Tuning a minibinder against a bacterial CENP-V/GFA domain-containing protein

A phenylalanine on a strand of the target, a bacterial CENP-V/GFA domain-containing protein, offered its aromatic ring to a helical minibinder of 70 residues. Nonpolar loop residues and several aspartates made up much of the surrounding site. All structures and binding outcomes here were computational predictions, not measured values.

Target sequence: MAKKHTARCACGTVTFAFDTDPDFIAVCHCLDCKKASGGEAATWFGIPEDDFTLTGGRTSAFSYVADSGQTLDRNFCPQCGARLYTSNLQSFPGLVFVQLGSLDDPSFITPKLEMYVKRRLPWVTPLDMPQFEAMPD

Starting binder: GELERLLEEALRRMEAEPEAHLVKTGFLFHVLRRRGDEAGLERIYRVFPEAARMTTRQFMDLMMERAAAQ

Here is the predicted structure of the unmutated complex.
């Protein structure tokens, strides 16, 4: 069954798909997101879990309780290490958060906000959008 | 199950403190619409009547704009 959006890890072993055009698209500057992405920030967005379909392979997960008390499962490809999506979202029930870098074609993505902005690196220019010191409530 | 319990908790938090959970309410709206949960949607409409005539995208944009104004 064809889905509107497709994603995969770097080696192609893990693939997934969804139809939702996401609404909450965030650039997160927190240290955890930097470590997870390996970059100056991470861009991710939420989709309903009921729309998420693993279409090939299997992920491994790193499960932890964040400083907020939120339990997270960070899903990655065990073959190539690519970080793909976060699940088990207690504060955002019924959603998964997808990493932008997993998309086959990310060109439809436009971020809507930045968060943890006190952690933005000095050489990074803020985007013209709402700026939050933490995860917005 | 567990998802239903978490959704109920999210709805109760929205009802108790509508302006304190705006972004989470936007996500809650999306999830409830995807699931066809009309009872949950009615609870959102009571607090945010404008949601009844908006797309999910429109409502989430409104919630983000209000949250940023705080």
């Amino acid at each position: 069954m064809a889905k509107k959006h497709t994603a995969r890890c770097a080696c192609g072993t893990v693939t997934f798909a969804f139809d939702t055009d996401p609404d909450f698209i965030a650039v997160c500057h927190c240290l955890d997101c930097k470590k997870a992405s390996g970059g100056e920030a991470a861009t991710w967005f939420g989709i309903p879990e009921d729309d998420f379909t693993l279409t090939g392979g299997r992920t491994s997960a790193f499960s932890y309780v964040a400083d907020s008390g939120q339990t997270l499962d960070r899903n990655f490809c065990p073959q190539c290490g690519a970080r793909l999506y976060t699940s088990n979202l207690q504060s955002f029930p019924g959603l998964v958060f997808v990493q932008l870098g997993s998309l086959d074609d990310p060109s439809f993505i436009t971020p809507k906000l930045e968060m943890y902005v006190k952690r933005r690196l000095p050489w990074v220019t803020p985007l013209d959008m709402p700026q939050f010191e933490a995860m917005p409530d | 199950g567990e998802l239903e319990r978490l959704l109920e908790e999210a709805l109760r938090r929205m009802e108790a403190e509508p302006e304190a959970h705006l972004v989470k309410t936007g996500f809650l709206f999306h999830v409830l619409r995807r699931r066809g949960d009309e009872a949950g949607l009615e609870r959102i409409y009571r607090v945010f009547p404008e949601a009844a005539r908006m797309t999910t995208r429109q409502f989430m944009d409104l919630m983000m704009e209000r949250a940023a104004a705080q």

Each design added mutations to the parent sequence, meaning the best binder so far, and was compared with it.

The first design was A20N/M64E. Binder Ala20 only grazed target Asp137, while Met64 lay against the target's Phe24 and Leu113. It ranked far worse. No reliable pose emerged, perhaps because a carboxylate suited those nonpolar neighbours poorly.

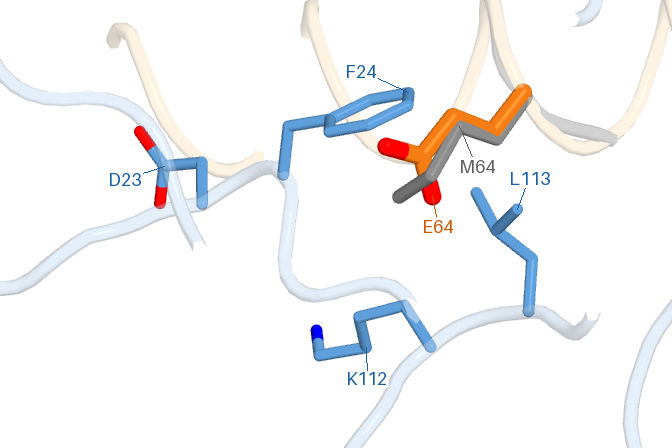
M64E laid onto the parent's pose, with the old side chain gray, the new one orange, and target Phe24, Lys112 and Leu113 blue. The close-ups each come from a single predicted structure, whose polar contacts are dashed; some don't hold up in repeat predictions, and the text doesn't count them.

F27N/H30K changed the binder's second helix, where Phe27 nestled among target Phe24, Phe92, Leu95 and Phe97, and His30 met Pro48. A far weaker binder was expected. The model could not place it confidently, leaving no contacts to show which mutation mattered.

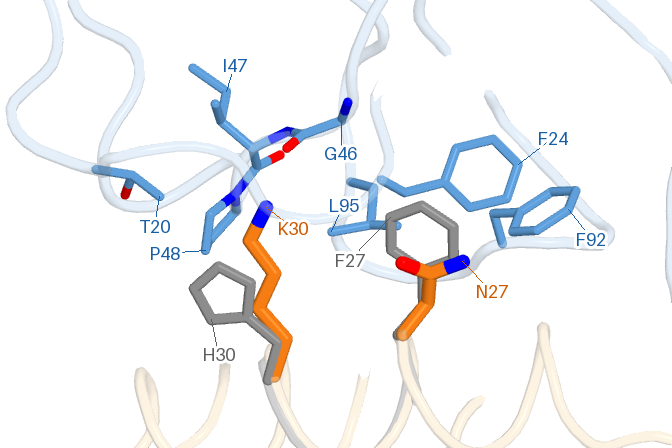
F27N/H30K laid onto the parent's pose, near target Phe24, Pro48, Phe92 and Leu95.

A20V/R57A replaced the peripheral Ala20 and also Arg57, which rested on target Asp23 close to the positive Lys112. This design ranked far better and became the parent sequence. Val20 made no lasting contact, but Thr56 and the backbone of Ala57 hydrogen-bonded to target Asp23. Relief of charge repulsion probably helped, although neither mutation was tested alone.

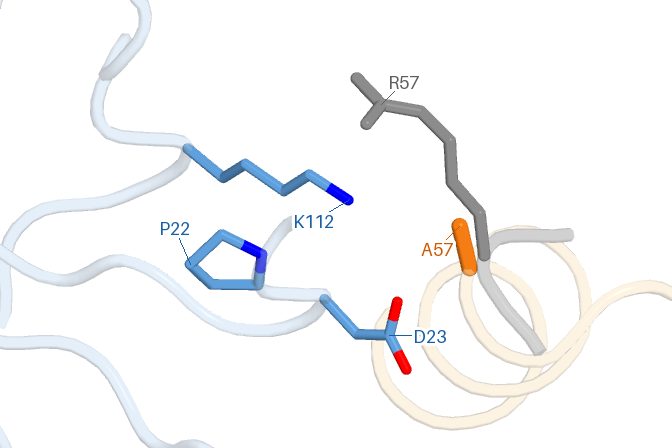
R57A beside target Asp23 and Lys112.

Next came A57Y/M64Y, where Ala57 bonded to target Asp23 and Met64 now touched Phe24 and Lys112. The pair ranked worse. The tyrosines reached the target backbone at Asp21 and Lys112, but binder His30 and Thr56 lost their hydrogen bonds to Asp23. The large rings may have displaced better interactions.

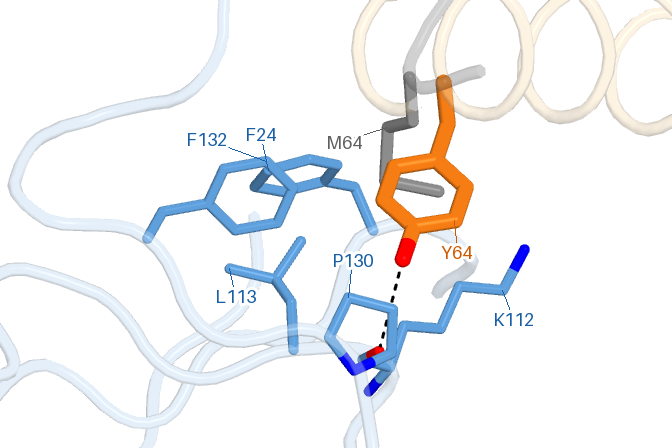
M64Y among target Phe24, Lys112 and Leu113.

H21Y/F27T/R35W altered His21, which skimmed target Asp137, Phe27 in its aromatic cluster, and Arg35, which formed a salt bridge with target Asp50. Predicted binding was much weaker. Tyr21 gained contact with Asp137, but Thr27 missed Phe97, Trp35 offered Asp50 only a hydrogen bond, and the bonds to target Asp23 disappeared. The polar losses plausibly contributed.

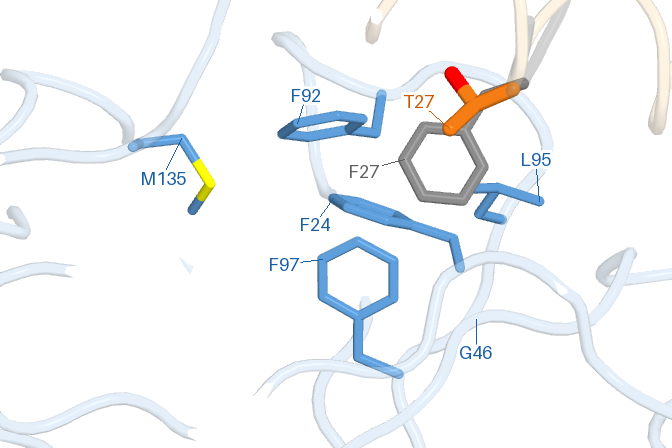
F27T facing target Phe24, Phe92, Leu95 and Phe97.

E2R/F27N/M64I changed Glu2, which had no stable partner, along with Phe27 and Met64, both on target Phe24. The result ranked better, and all three mutations were carried forward. Arg2 hydrogen-bonded to target Asn88, Asn27 kept the ring's partners except Phe97, and Ile64 fitted against target Lys112, Leu113, Pro130 and Phe132. Binder Lys24 also regained a salt bridge with target Asp137. F27N had appeared in a much poorer design earlier, a reminder that a combined result cannot judge each mutation.

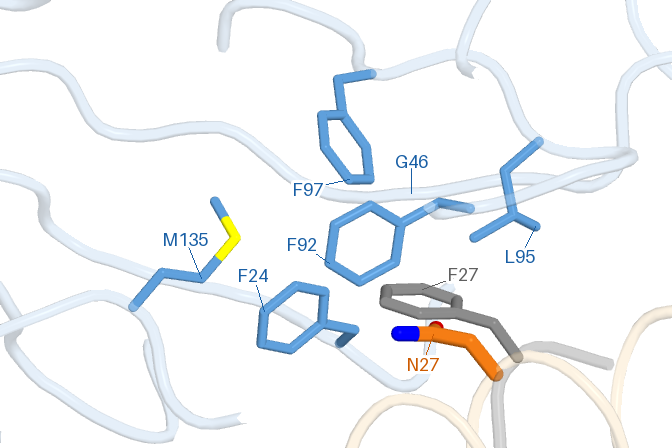
F27N facing target Phe24, Phe92, Leu95 and Phe97.

T56K/A57H/A68Y enlarged Thr56 and Ala57, both bonded to target Asp23, and Ala68, which touched Pro130 and Phe132. It was expected to be a weaker binder. Lys56 formed a salt bridge with Asp23, His57 hydrogen-bonded to it, and Tyr68 added target Gln131. Binder His30 lost its packing against Asp23, but the contacts did not clearly explain the decline.

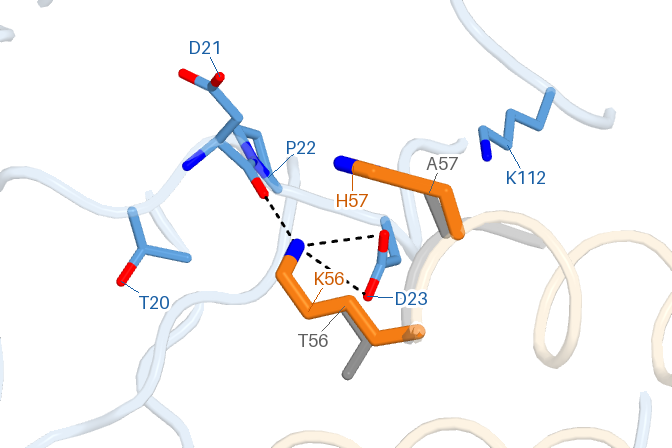
T56K/A57H near target Asp21 and Asp23.

V23I/H30Q/A57E involved Val23, which lay on target Phe24, Pro136 and Asp137, and two hydrogen-bond partners of target Asp23. The ranking was essentially unchanged, so the parent sequence stayed. Gln30 and Glu57 preserved those bonds, and Glu57 paired with target Lys112. However, Ile23 stopped packing against Asp137 and binder Arg35 lost its salt bridge, so gains and losses may have cancelled.

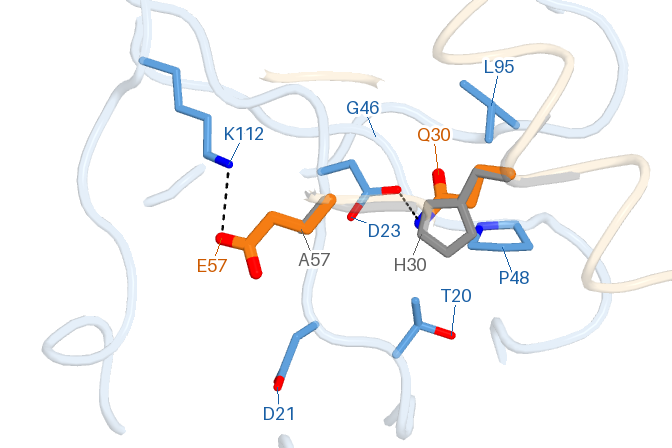
H30Q/A57E with target Asp23, Pro48 and Lys112.

In V31N/T56D/A57Y, the outgoing Val31 had covered target Gly94 and Leu95, while Thr56 and Ala57 had held Asp23. This combination ranked far worse. Its pose was uncertain, but a polar amide on a nonpolar patch and an acid beside Asp23 were both plausible liabilities.

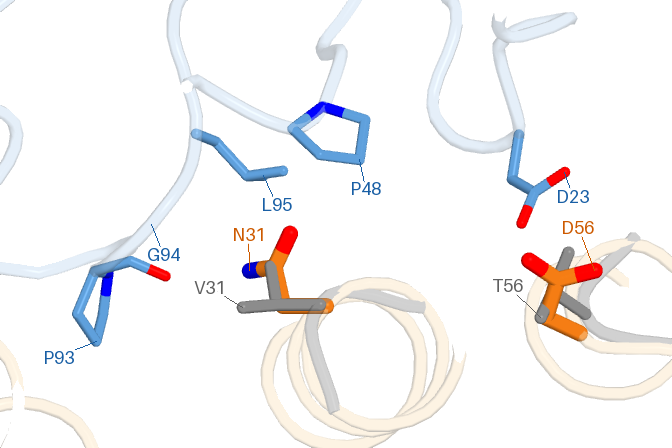
V31N/T56D laid onto the parent's pose, near target Asp23, Gly94 and Leu95.

A10S/L22Y/V31H replaced Ala10 at the edge of target Pro93, Leu22 with its backbone bond to Asp137, and Val31 over Gly94 and Leu95. The model expected far weaker binding. Ser10 and Tyr22 had no persistent contacts, and His31 moved to Pro93, which binder Leu7 no longer touched. The bulkier histidine may have shifted the binder.

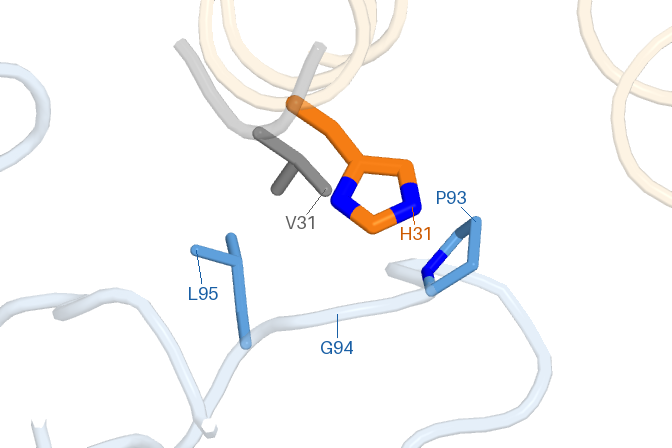
V31H beside target Pro93, Gly94 and Leu95.

L3V/V31M/A68V exchanged nonpolar residues: Leu3 on target Pro93 and Gly94, Val31 on Gly94 and Leu95, and Ala68 on Pro130 and Phe132. It ranked much worse. Val68 kept its partners, but Val3 and Met31 retained only Gly94, and binder His30 let go of target Asp23. Shape apparently mattered around target Gly94 as well as hydrophobicity.

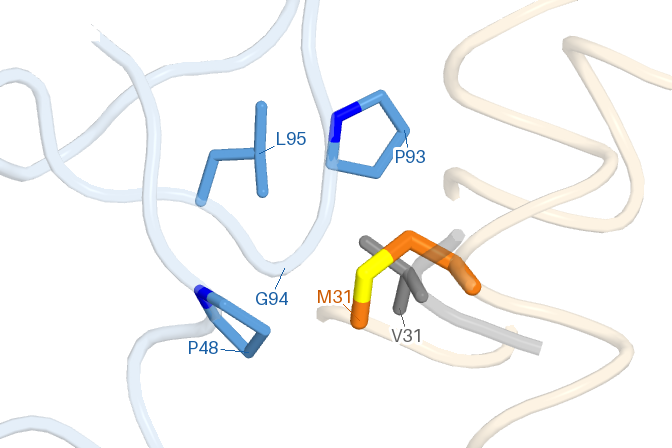
V31M near target Pro48, Gly94 and Leu95.

With L6I/L22N/V31T, the affected contacts were Leu6 to target Pro93, Leu22 to Asp137, and Val31 to Gly94 and Leu95. A far weaker binder was predicted. Ile6 stayed on Pro93 and Asn22 still bonded to Asp137, but Thr31 hardly reached the target and binder Lys24 lost its salt bridge. Threonine resembles valine in shape, so its hydroxyl may have been unwelcome there.

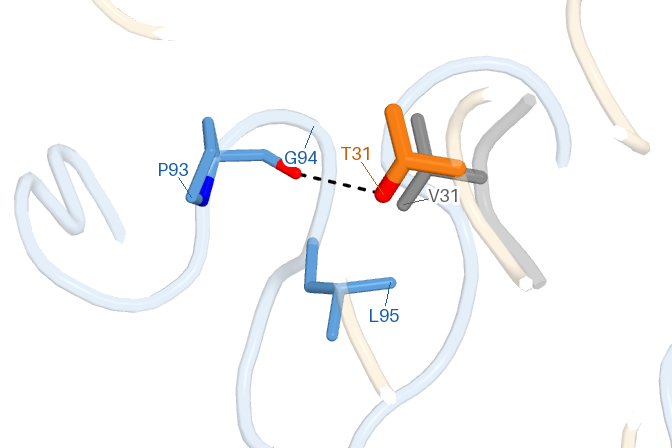
V31T beside target Pro93, Gly94 and Leu95.

V20K/K24R/H30K changed Val20, which brushed target Asp137, Lys24, which touched Phe92 and paired with Asp137, and His30, which contacted Thr20, Asp23 and Pro48. This design ranked worse. Lys20 remained peripheral and Lys30 formed a salt bridge with Asp23, but Thr56 lost its bond there and Arg24 lacked the bridge to Asp137. Keeping a charge seemingly did not preserve its geometry.

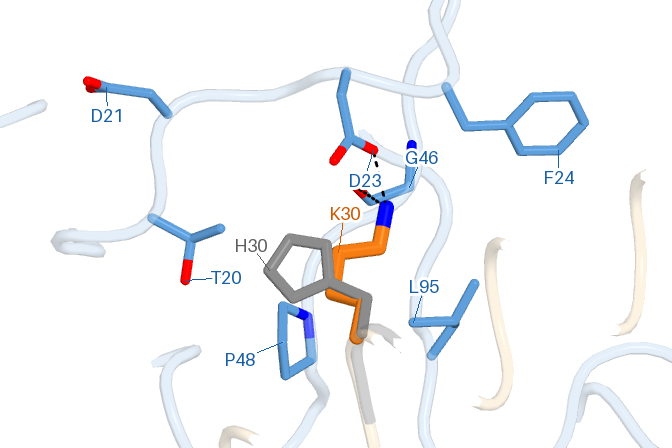
H30K with target Asp23, Gly46 and Pro48.

R34M/R35K/A68L replaced the arginines paired with target Asp51 and Asp50, plus Ala68 on Pro130 and Phe132. It ranked far below the parent sequence. No dependable pose was found, possibly because methionine could not replace Arg34's charge beside the acidic helix.

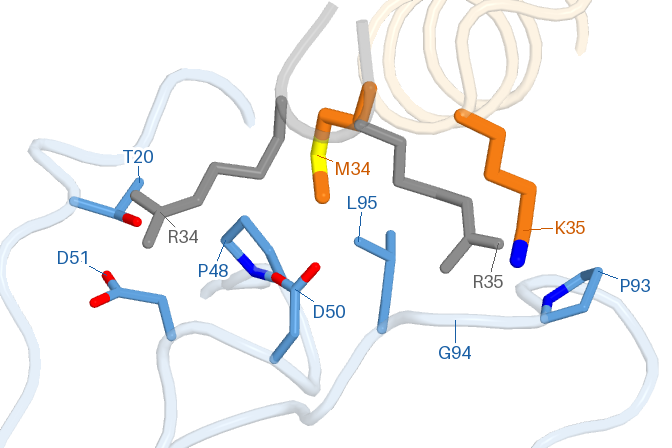
R34M/R35K laid onto the parent's pose, near target Pro48, Asp50 and Asp51.

V20K/T56S varied Val20, at the fringe of target Asp137, and Thr56, bonded to Asp23. Expected binding was about the same, and the parent sequence was retained. Lys20 made little contact and Ser56 kept the hydrogen bond, suggesting that a small hydroxyl side chain sufficed. Binder Lys24 lost its salt bridge without an evident net cost.

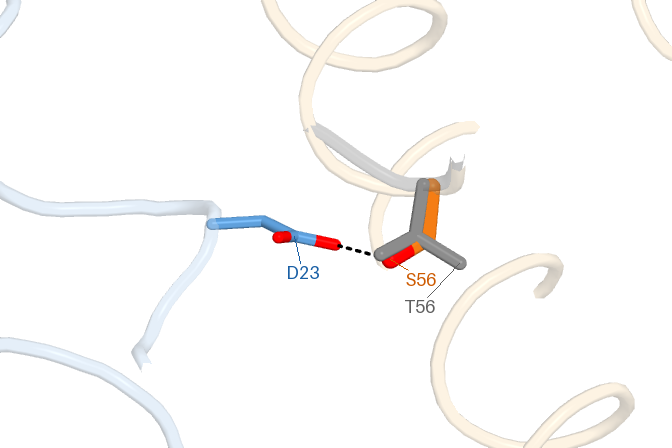
T56S beside target Asp23.

V20N/T56H/I64W changed the same two positions and Ile64, which sat against target Lys112, Leu113, Pro130 and Phe132. The design ranked far worse. Asn20 and His56 scarcely met the target, Trp64 lay on Phe24, Leu113 and Pro136, and binder His30 lost contact with target Asp23. The larger side chains may have disturbed the fit around that aspartate.

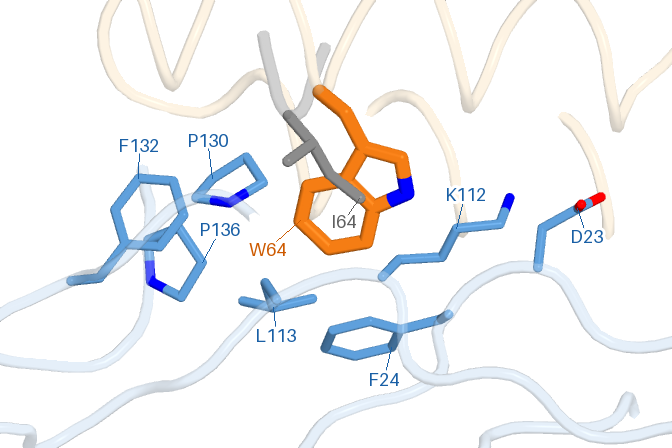
I64W among target Phe24, Leu113, Phe132 and Pro136.

The best design overall carried E2R/A20V/F27N/R57A/M64I. It ranked far better than the start, with a confidently predicted interface.

Final binder: GRLERLLEEALRRMEAEPEVHLVKTGNLFHVLRRRGDEAGLERIYRVFPEAARMTTAQFMDLMIERAAAQ

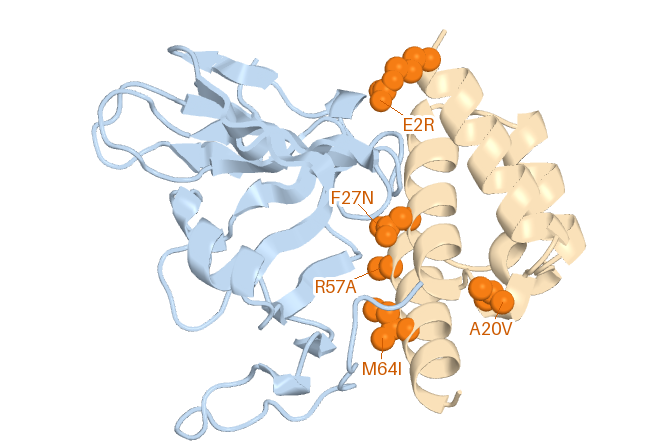
The final complex, with the target pale blue, the binder pale orange, and side chains that differ from the start as orange spheres.

Because mutations always came in groups, the preferences of single positions remained inferences. Along the target's Pro93 to Leu95 stretch, the predictions favored binder leucines at 3, 6 and 7 and a compact, nonpolar Val31; every design replacing that valine ranked far worse. Binder Val23, Asn27 and Met60 covered target Phe24, with no aromatic ring required at 27. Position 64 favored a medium aliphatic side chain, such as isoleucine, against target Leu113, Pro130 and Phe132.

Around this core, the predictions favored hydrogen bonds to target Asp23 from His30 or Gln30, Thr56 or Ser56, and the backbone at 57. They also favored keeping binder Arg34 and Arg35 opposite target Asp51 and Asp50, and the backbone of binder residues 22 to 24 against Asp137. The choices to avoid, on these predictions, were lysine at 30, a positive charge or bulky ring at 57, and an acid or large aromatic at 64.